Scientist: A histidine lies on a strand at this site, near a helix rich in leucine, lysine and arginine. The target is a PTS EIIA type-2 domain-containing protein from Fusobacteriota, possibly just one domain of it, and the binder is a 70-residue minibinder.

The target sequence is MVNSIKITDYITEDLIDLNLKSKNRDEILVELSKLLEKSDNIIGEESDIHKALVDREKLGSTGIGKGVAIPHAKTESAKSLAVAFGVSRKGVDFNSLDEEDVHLFFVFASPNKDSHIYLKVLARISRLIREEDFREALFNCKTAKEVIECIKEKEE

The starting binder is MEEEWEKLAKEIFEDEESEEFYKPAKKVVKAFSEYKKFLKENGYEVDDEKLEEILLLFLEILIIRIIVNQ

Predicted starting complex, target first:
């Protein structure tokens, strides 16, 4: 099936952090919000990204298993969908469905008008991350450019 | 708006080749749309924003459970 939406249309090198420092769920949600706020798609001041991430997590963990989490901030502080990617080398207890630590974070911010785009991108990411070799490839990337190339290769 | 959500459900799950993955999601979206229309036609106020939030969360969970965790 041909699909015109590409994950790499929404992730740039400055939205990739291969060495997240946080040690717990509360801290990493702050760290991820600051990563998202680097996007040109986020309004500059008084964003509520962190609050929106926390609010979504209250409905049920976005730690989806297999070492991956997909935190999402639904907020009008995002002018359009923004996607960030982070790696925790040590892993974080993120209250995942399979009770394993999370190492790979795909974090989203989207306004209501882009809910459709968010779900499409999430579905594409989900198809890739179910494959162990892709998760291992992402974990072993040493630069943001390598992450982007890894994603481009797999979604073609 | 209702047609857009139905199209979205099809687009999300169409690459799963089984009707068991996407047909139920489309049915739920369609039922929401029809019930919303029924309520409006009978003079009830409908919180469109809240219903869309519910659909968004439903489809998100379905993606996680069907696509990631098969």
């Amino acid at each position: 099936m041909v699909n015109s939406i590409k994950i790499t249309d929404y992730i740039t090198e400055d939205l990739i952090d291969l060495n997240l420092k946080s040690k717990n769920r509360d801290e990493i949600l702050v760290e991820l919000s600051k990563l998202l706020e680097k996007s040109d798609n986020i309004i500059g001041e008084e964003s509520d990204i962190h609050k929106a991430l926390v609010d979504r997590e209250k409905l049920g963990s976005t730690g989806i298993g297999k070492g991956v989490a997909i935190p999402h901030a639904k907020t009008e502080s995002a002018k359009s969908l923004a996607v960030a990617f982070g790696v925790s080398r040590k892993g974080v207890d993120f209250n995942s469905l399979d009770e394993e630590d999370v190492h790979l974070f795909f974090v989203f911010a989207s306004p209501n008008k882009d809910s459709h785009i968010y779900l499409k991108v999430l579905a594409r990411i989900s198809r890739l991350i179910r494959e162990e070799d892709f998760r291992e490839a992402l974990f072993n990337c040493k630069t943001a450019k390598e992450v982007i190339e890894c994603i481009k290769e797999k979604e073609e | 708006m209702e047609e857009e959500w139905e199209k979205l459900a099809k687009e999300i799950f169409e690459d799963e080749e089984s009707e068991e993955f996407y047909k139920p999601a489309k049915k739920v979206v369609k039922a929401f749309s029809e019930y919303k229309k029924f309520l409006k036609e009978n003079g009830y106020e409908v919180d469109d924003e809240k219903l869309e939030e519910i659909l968004l969360l439903f489809l998100e969970i379905l993606i996680i459970r069907i696509i990631v965790n098969q």

How do they meet?

Colleague: The binder's first and third helices lie against the target helix spanning S115 to R130. The third also reaches target R56, I64, I70 and K74, around that histidine, H72. All structures and binding changes here are computed, with none confirmed by measurement. Each variant is compared with the parent, the best design so far.

Scientist: What happens with E14V+L59W+E60M+V68R in the binder?

Colleague: It ranks far worse, with no reliable pose. In the parent, binder E60 forms a salt bridge with target R56 and a hydrogen bond with Y118, and methionine can replace neither. Binder L59 and V68 also touch the target, while E14 has no steady contact, so the blame cannot be assigned to one mutation.

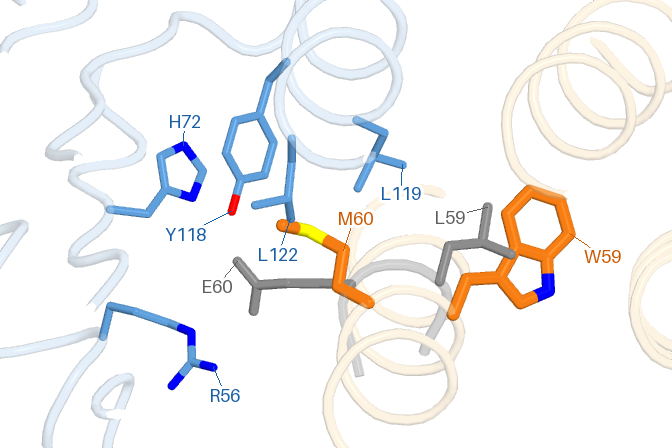
E60M and L59W laid onto the parent's pose near target R56, Y118 and L119, with old side chains gray, new ones orange and target residues blue. Throughout, dashed lines are the polar contacts of just the one model drawn; the text follows the consensus of the predictions, so the two can differ.

Scientist: And L8E+E16A+E60D?

Colleague: This variant ranks worse, and its placement is uncertain. Binder L8 loses the hydrophobic side chain that lay against target H116, L119 and K120, and alanine cannot keep E16's salt bridges to target R127 and R130. Aspartate retains E60's charge with less reach. Any of these could matter.

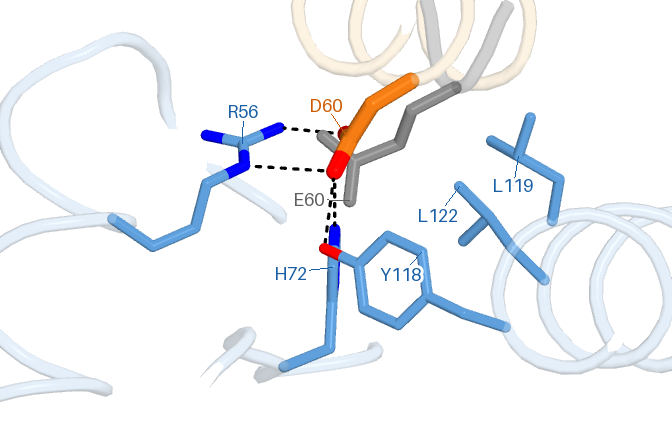
E60D near target R56, H72 and Y118.

Scientist: How about L8V+E16L+I64F+V68A?

Colleague: The modelled interaction gets stronger, and this becomes the parent. Binder F64 keeps the isoleucine's contacts with target I64 and I70 and adds T62 and L122, suggesting that the ring fills a largely hydrophobic patch. Binder L16 trades salt bridges for packing against target A123, S126 and R127. Binder A68 now meets target L97, while V8 gives up target K120. The credit belongs to the set.

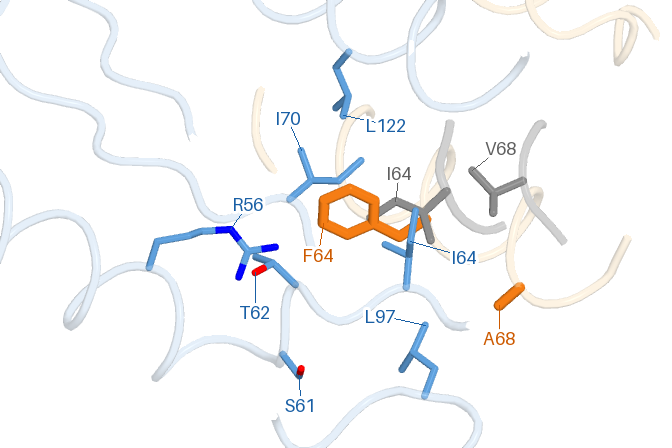
I64F and V68A among target T62, I64, I70, L97 and L122.

Scientist: What does L57F do?

Colleague: It is predicted to bind more weakly. Phenylalanine touches target R56 and L59 just as leucine does, so the extra bulk finds no new partner. Binder E60 loses a hydrogen bond to target H72, but the contacts offer no firm explanation.

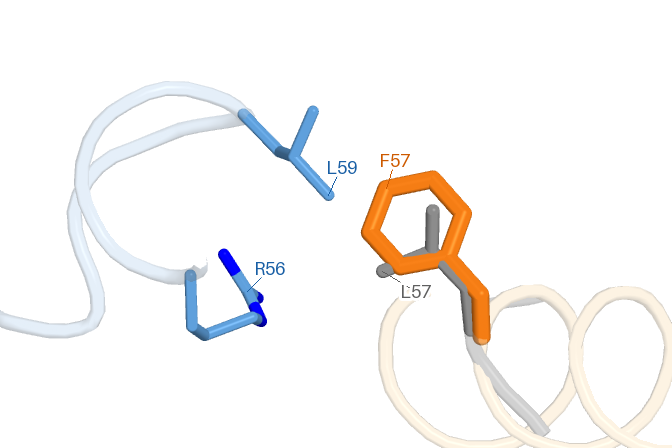
L57F beside target R56 and L59.

Scientist: And L56V?

Colleague: It ranks about the same, so the parent stays. Valine keeps target S115 and L119 but no longer reaches K74 or Y118, so a smaller hydrophobic residue seems adequate. The bond from binder E60 to target H72 disappears here too, which argues against its being essential.

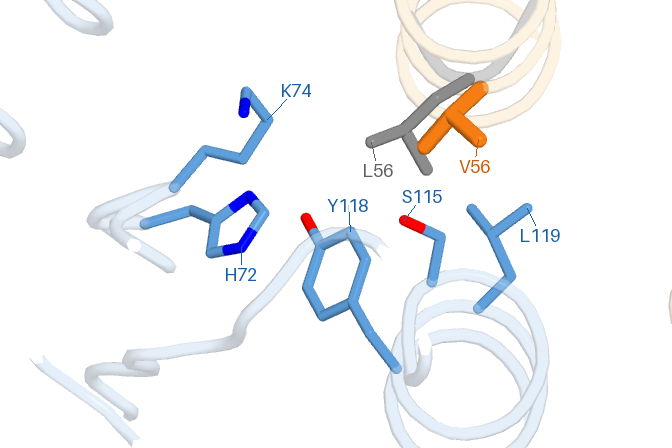
L56V near target K74, S115, Y118 and L119.

Scientist: What about S18T+I63K?

Colleague: That ranks far worse and yields no trustworthy complex. Binder S18 had a hydrogen bond to target R130, and I63 rested against target L122. Burying a lysine's charge beside that leucine is a plausible cost, though the threonine may contribute.

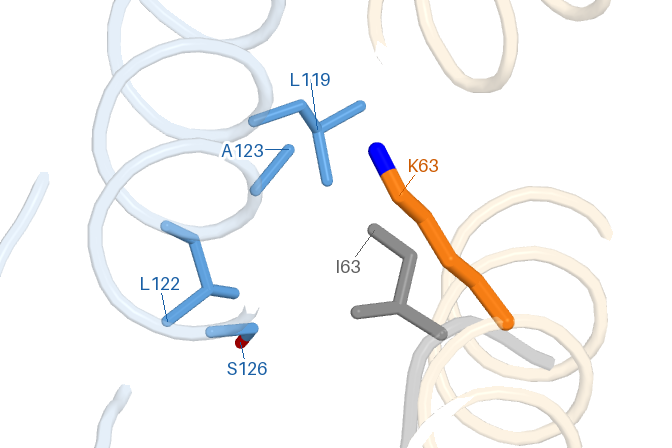
I63K near target L119, L122 and A123.

Scientist: How does I12L+K36H fare?

Colleague: The modelled interaction gets weaker. Binder residue 12 keeps target L119 but exchanges A123 for K120, and binder W5 and V8 both lose L119. Residue 36, on the binder's second helix, has no steady target contact in either form, so suspicion falls on the leucine.

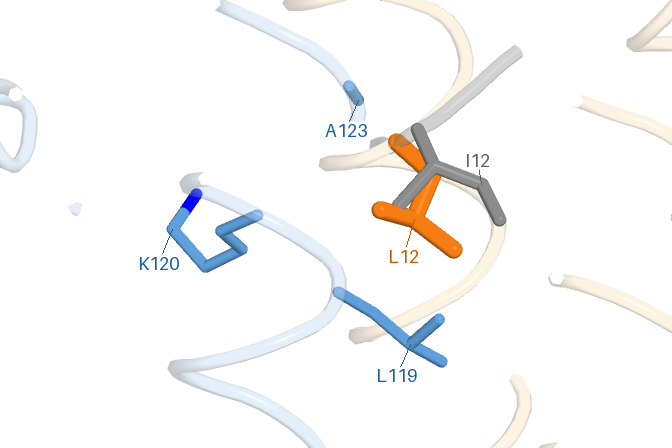
I12L beside target L119, K120 and A123.

Scientist: And I12Y+E53L+E60G?

Colleague: It ranks far worse, without a dependable pose. The mutations remove the acids that paired binder E53 with target K74 and binder E60 with target R56. Glycine also tends to destabilize helices, and tyrosine may be too bulky for isoleucine's place against target L119 and A123. These effects cannot be separated.

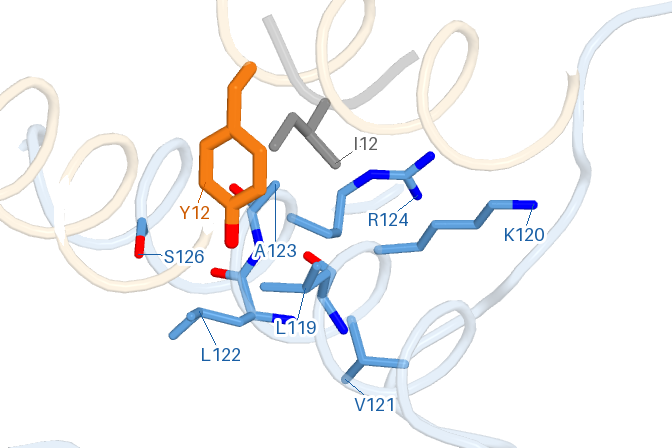
I12Y laid onto the parent's pose, near target L119, K120 and A123.

Scientist: What comes of L56K?

Colleague: Weaker binding is predicted. Lysine still lies along target S115, Y118 and L119, but loses K74, and binder D15 loses its salt bridge to target R124. Since valine gives up K74 without penalty, the likelier problem is a positive charge near that target lysine and against nonpolar surface.

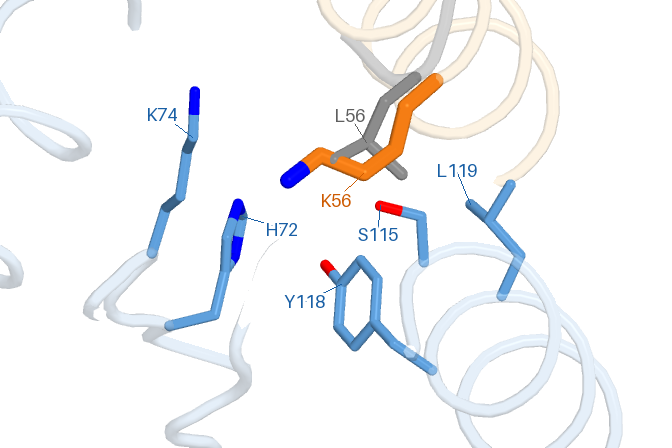
L56K near target K74, S115, Y118 and L119.

Scientist: What about E17I+I63F?

Colleague: This pair ranks worse. Binder E17 only grazed target R127 and R130, and isoleucine holds no steady contact. At binder position 63, phenylalanine meets target A123 instead of L122. Contacts along the binder's first helix rearrange, and D15 loses target R124. The ring may be shifting the helices, but it is not tested alone.

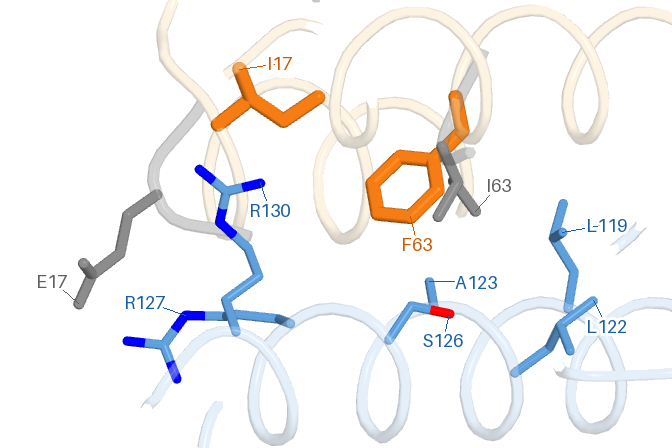
I63F and E17I near target L122, A123, R127 and R130.

Scientist: And I12L by itself?

Colleague: It is predicted to bind more weakly, so K36H is not needed for a decline. Leucine touches target L119 and A123, as isoleucine does, yet binder V8 loses L119 and binder L16 loses A123. Isoleucine's branching close to the backbone may let its neighbours settle better.

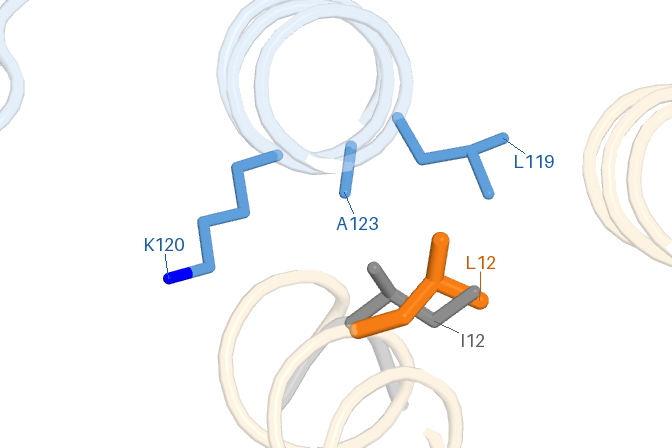
I12L near target L119, K120 and A123.

Scientist: What does E60Y do?

Colleague: It ranks far worse, and no convincing pose emerges. The parent's glutamate pairs with target R56 and hydrogen-bonds to H72 and Y118. Tyrosine has a hydroxyl, but it is neutral and much larger. This single mutation suggests that the site depends on glutamate's charge, its shape or both.

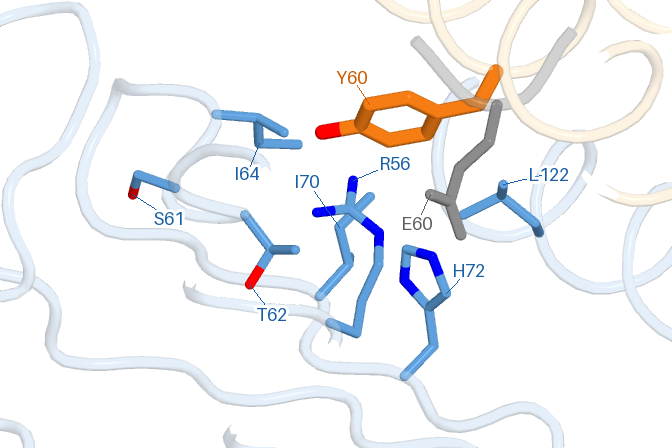
E60Y near target R56, I70, H72 and L122.

Scientist: And D15E?

Colleague: Tighter binding is predicted, and it becomes the parent. Aspartate formed a salt bridge with target R124. Glutamate keeps that, adds one to R127 along with a hydrogen bond involving the backbone, and packs against A123 and both arginines. The extra methylene apparently gives the same charge a more useful reach.

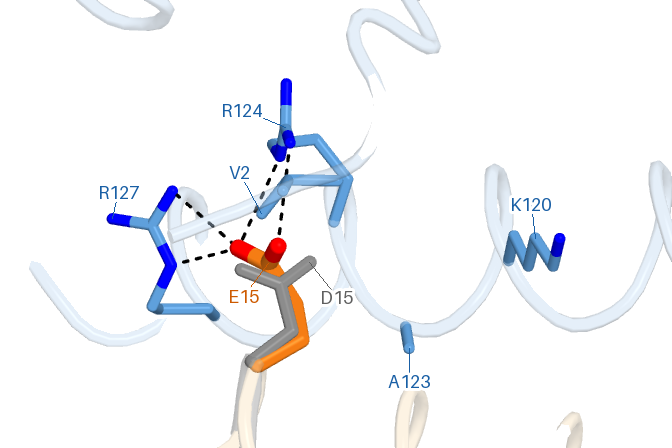
D15E beside target A123, R124 and R127.

Scientist: How about E49N+E52K+E60S?

Colleague: The variant ranks far worse. Binder N49 hydrogen-bonds to target N112, and K52 to that residue's backbone, where the glutamates made only packing or glancing contact. But binder S60 merely brushes target R56 and Y118, with the salt bridge and hydrogen bond gone. The new peripheral bonds do not appear to compensate.

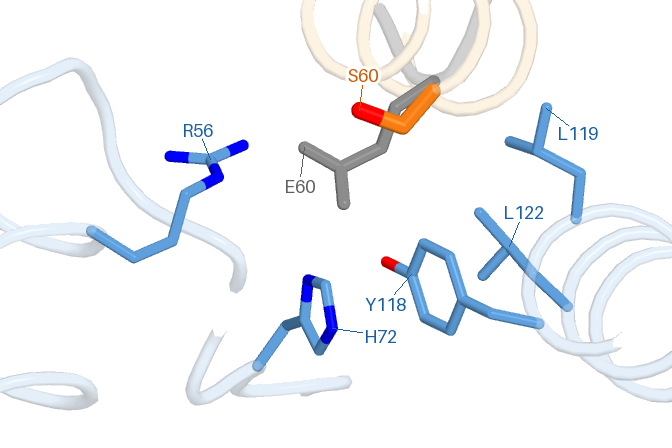
E60S near target R56, Y118 and L122.

Scientist: And E49G+E60R+I63L?

Colleague: It ranks far worse, with no credible placement. Arginine at binder position 60 would face target R56, turning attraction into repulsion. Glycine also removes the side chain that touched target N112, and leucine reshapes the contact with target L122. Charge reversal is the obvious suspect, though it is not isolated.

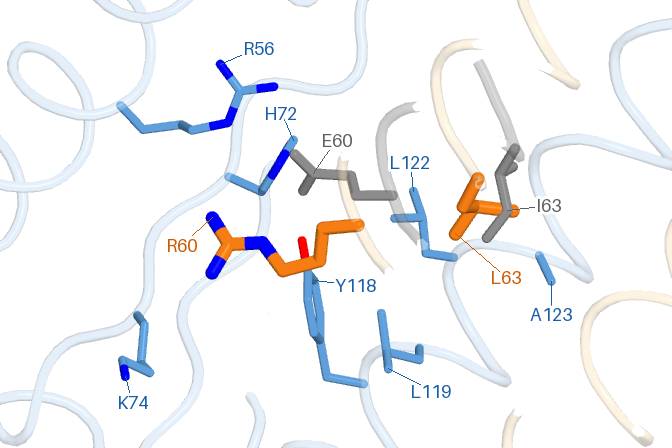
E60R and I63L near target R56, Y118 and L122.

Scientist: What about K30R+E60S?

Colleague: The modelled interaction gets weaker. Binder residue 30 makes no steady target contact before or after. Serine again lacks the bonds to target R56 and Y118, and it only skims Y118, L119 and L122. That points to the missing glutamate, and the milder decline hints that E49N or E52K added to the earlier one.

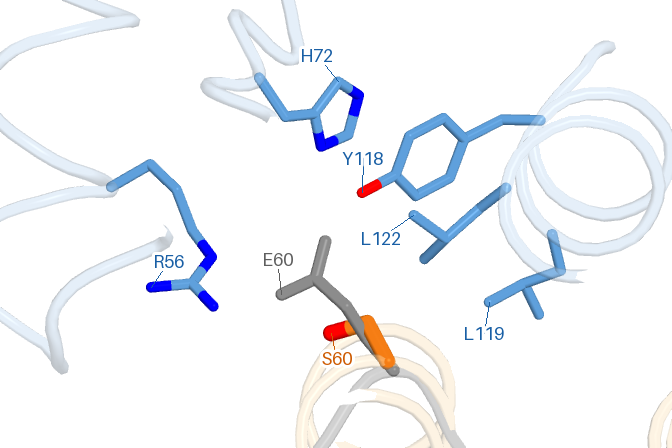
E60S with target R56, Y118, L119 and L122.

Scientist: How does V8L+R65I+I67A do?

Colleague: It ranks better and is carried forward. Restored binder L8 keeps target H116 and touches K120 instead of L119. Binder I65 gives up arginine's contact with target L97, and A67 only grazes target I64 and S126, where isoleucine packed against S126 and R130. Meanwhile, binder E17 gains a salt bridge to target R130. Less bulk may let the binder reseat, but the contacts single out no mutation.

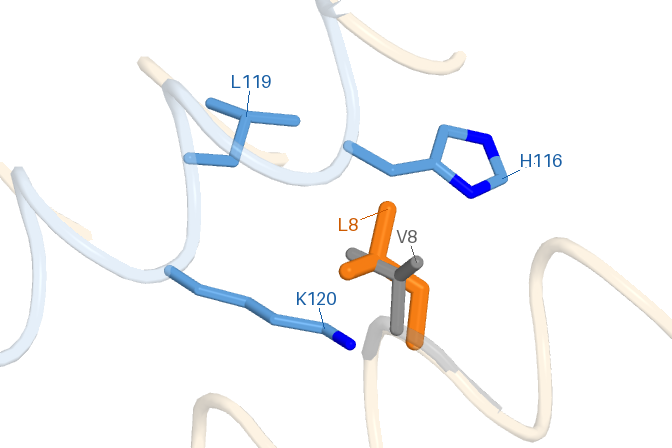
V8L near target H116, L119 and K120.

Scientist: And E4H+E17Q?

Colleague: This is predicted to bind more tightly and becomes the parent. Binder H4 has no steady contact, where glutamate brushed target H116. Binder Q17 stays against target R127 but loses the salt bridge to R130. Binder E11 gains packing with target K120, and A68 with target L97, while other contacts fade. These changes do not clearly explain the gain.

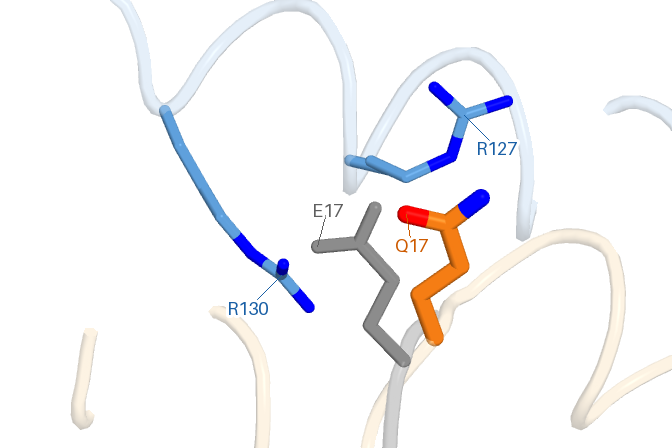
E17Q beside target R127 and R130.

Scientist: Which design comes out best overall?

Colleague: That one, which ranks far better than the start and has a confidently predicted interface. It carries E4H+D15E+E16L+E17Q+I64F+R65I+I67A+V68A, with position 8 back to leucine.

Its sequence is MEEHWEKLAKEIFEELQSEEFYKPAKKVVKAFSEYKKFLKENGYEVDDEKLEEILLLFLEILIFIIAANQ

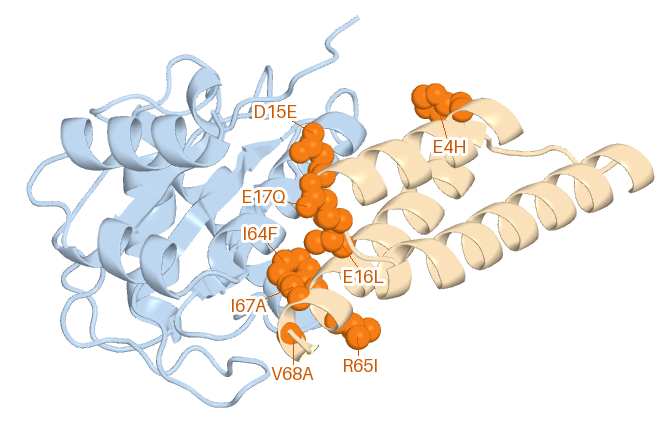
The final complex, with the target pale blue, the binder pale orange and side chains that differ from the start as orange spheres.

Scientist: So what does this target want from a binder?

Colleague: The predictions favor a hydrophobic centre supported by well-placed acids. Foremost is binder E60, paired with target R56 and Y118, since every variant replacing it ranks worse. Glutamate also beats aspartate at binder position 15, facing target R124 and R127. Binder E11 and E53 pair with target K120 and K74, though neither is tested alone.

For packing, they favor binder I12 against target L119, I63 against L122 and A123, and leucine or valine at position 56. Binder F64, in the patch formed by target T62, I64, I70 and L122, belongs to the best design along with L16, A67 and A68, but all arrive in groups.

They argue against lysine at binder position 56, leucine at 12 and phenylalanine at 57, and less certainly against charge or extra bulk at 63. Nor does every target arginine need an acid: the favored design meets R130 with packing and a backbone hydrogen bond.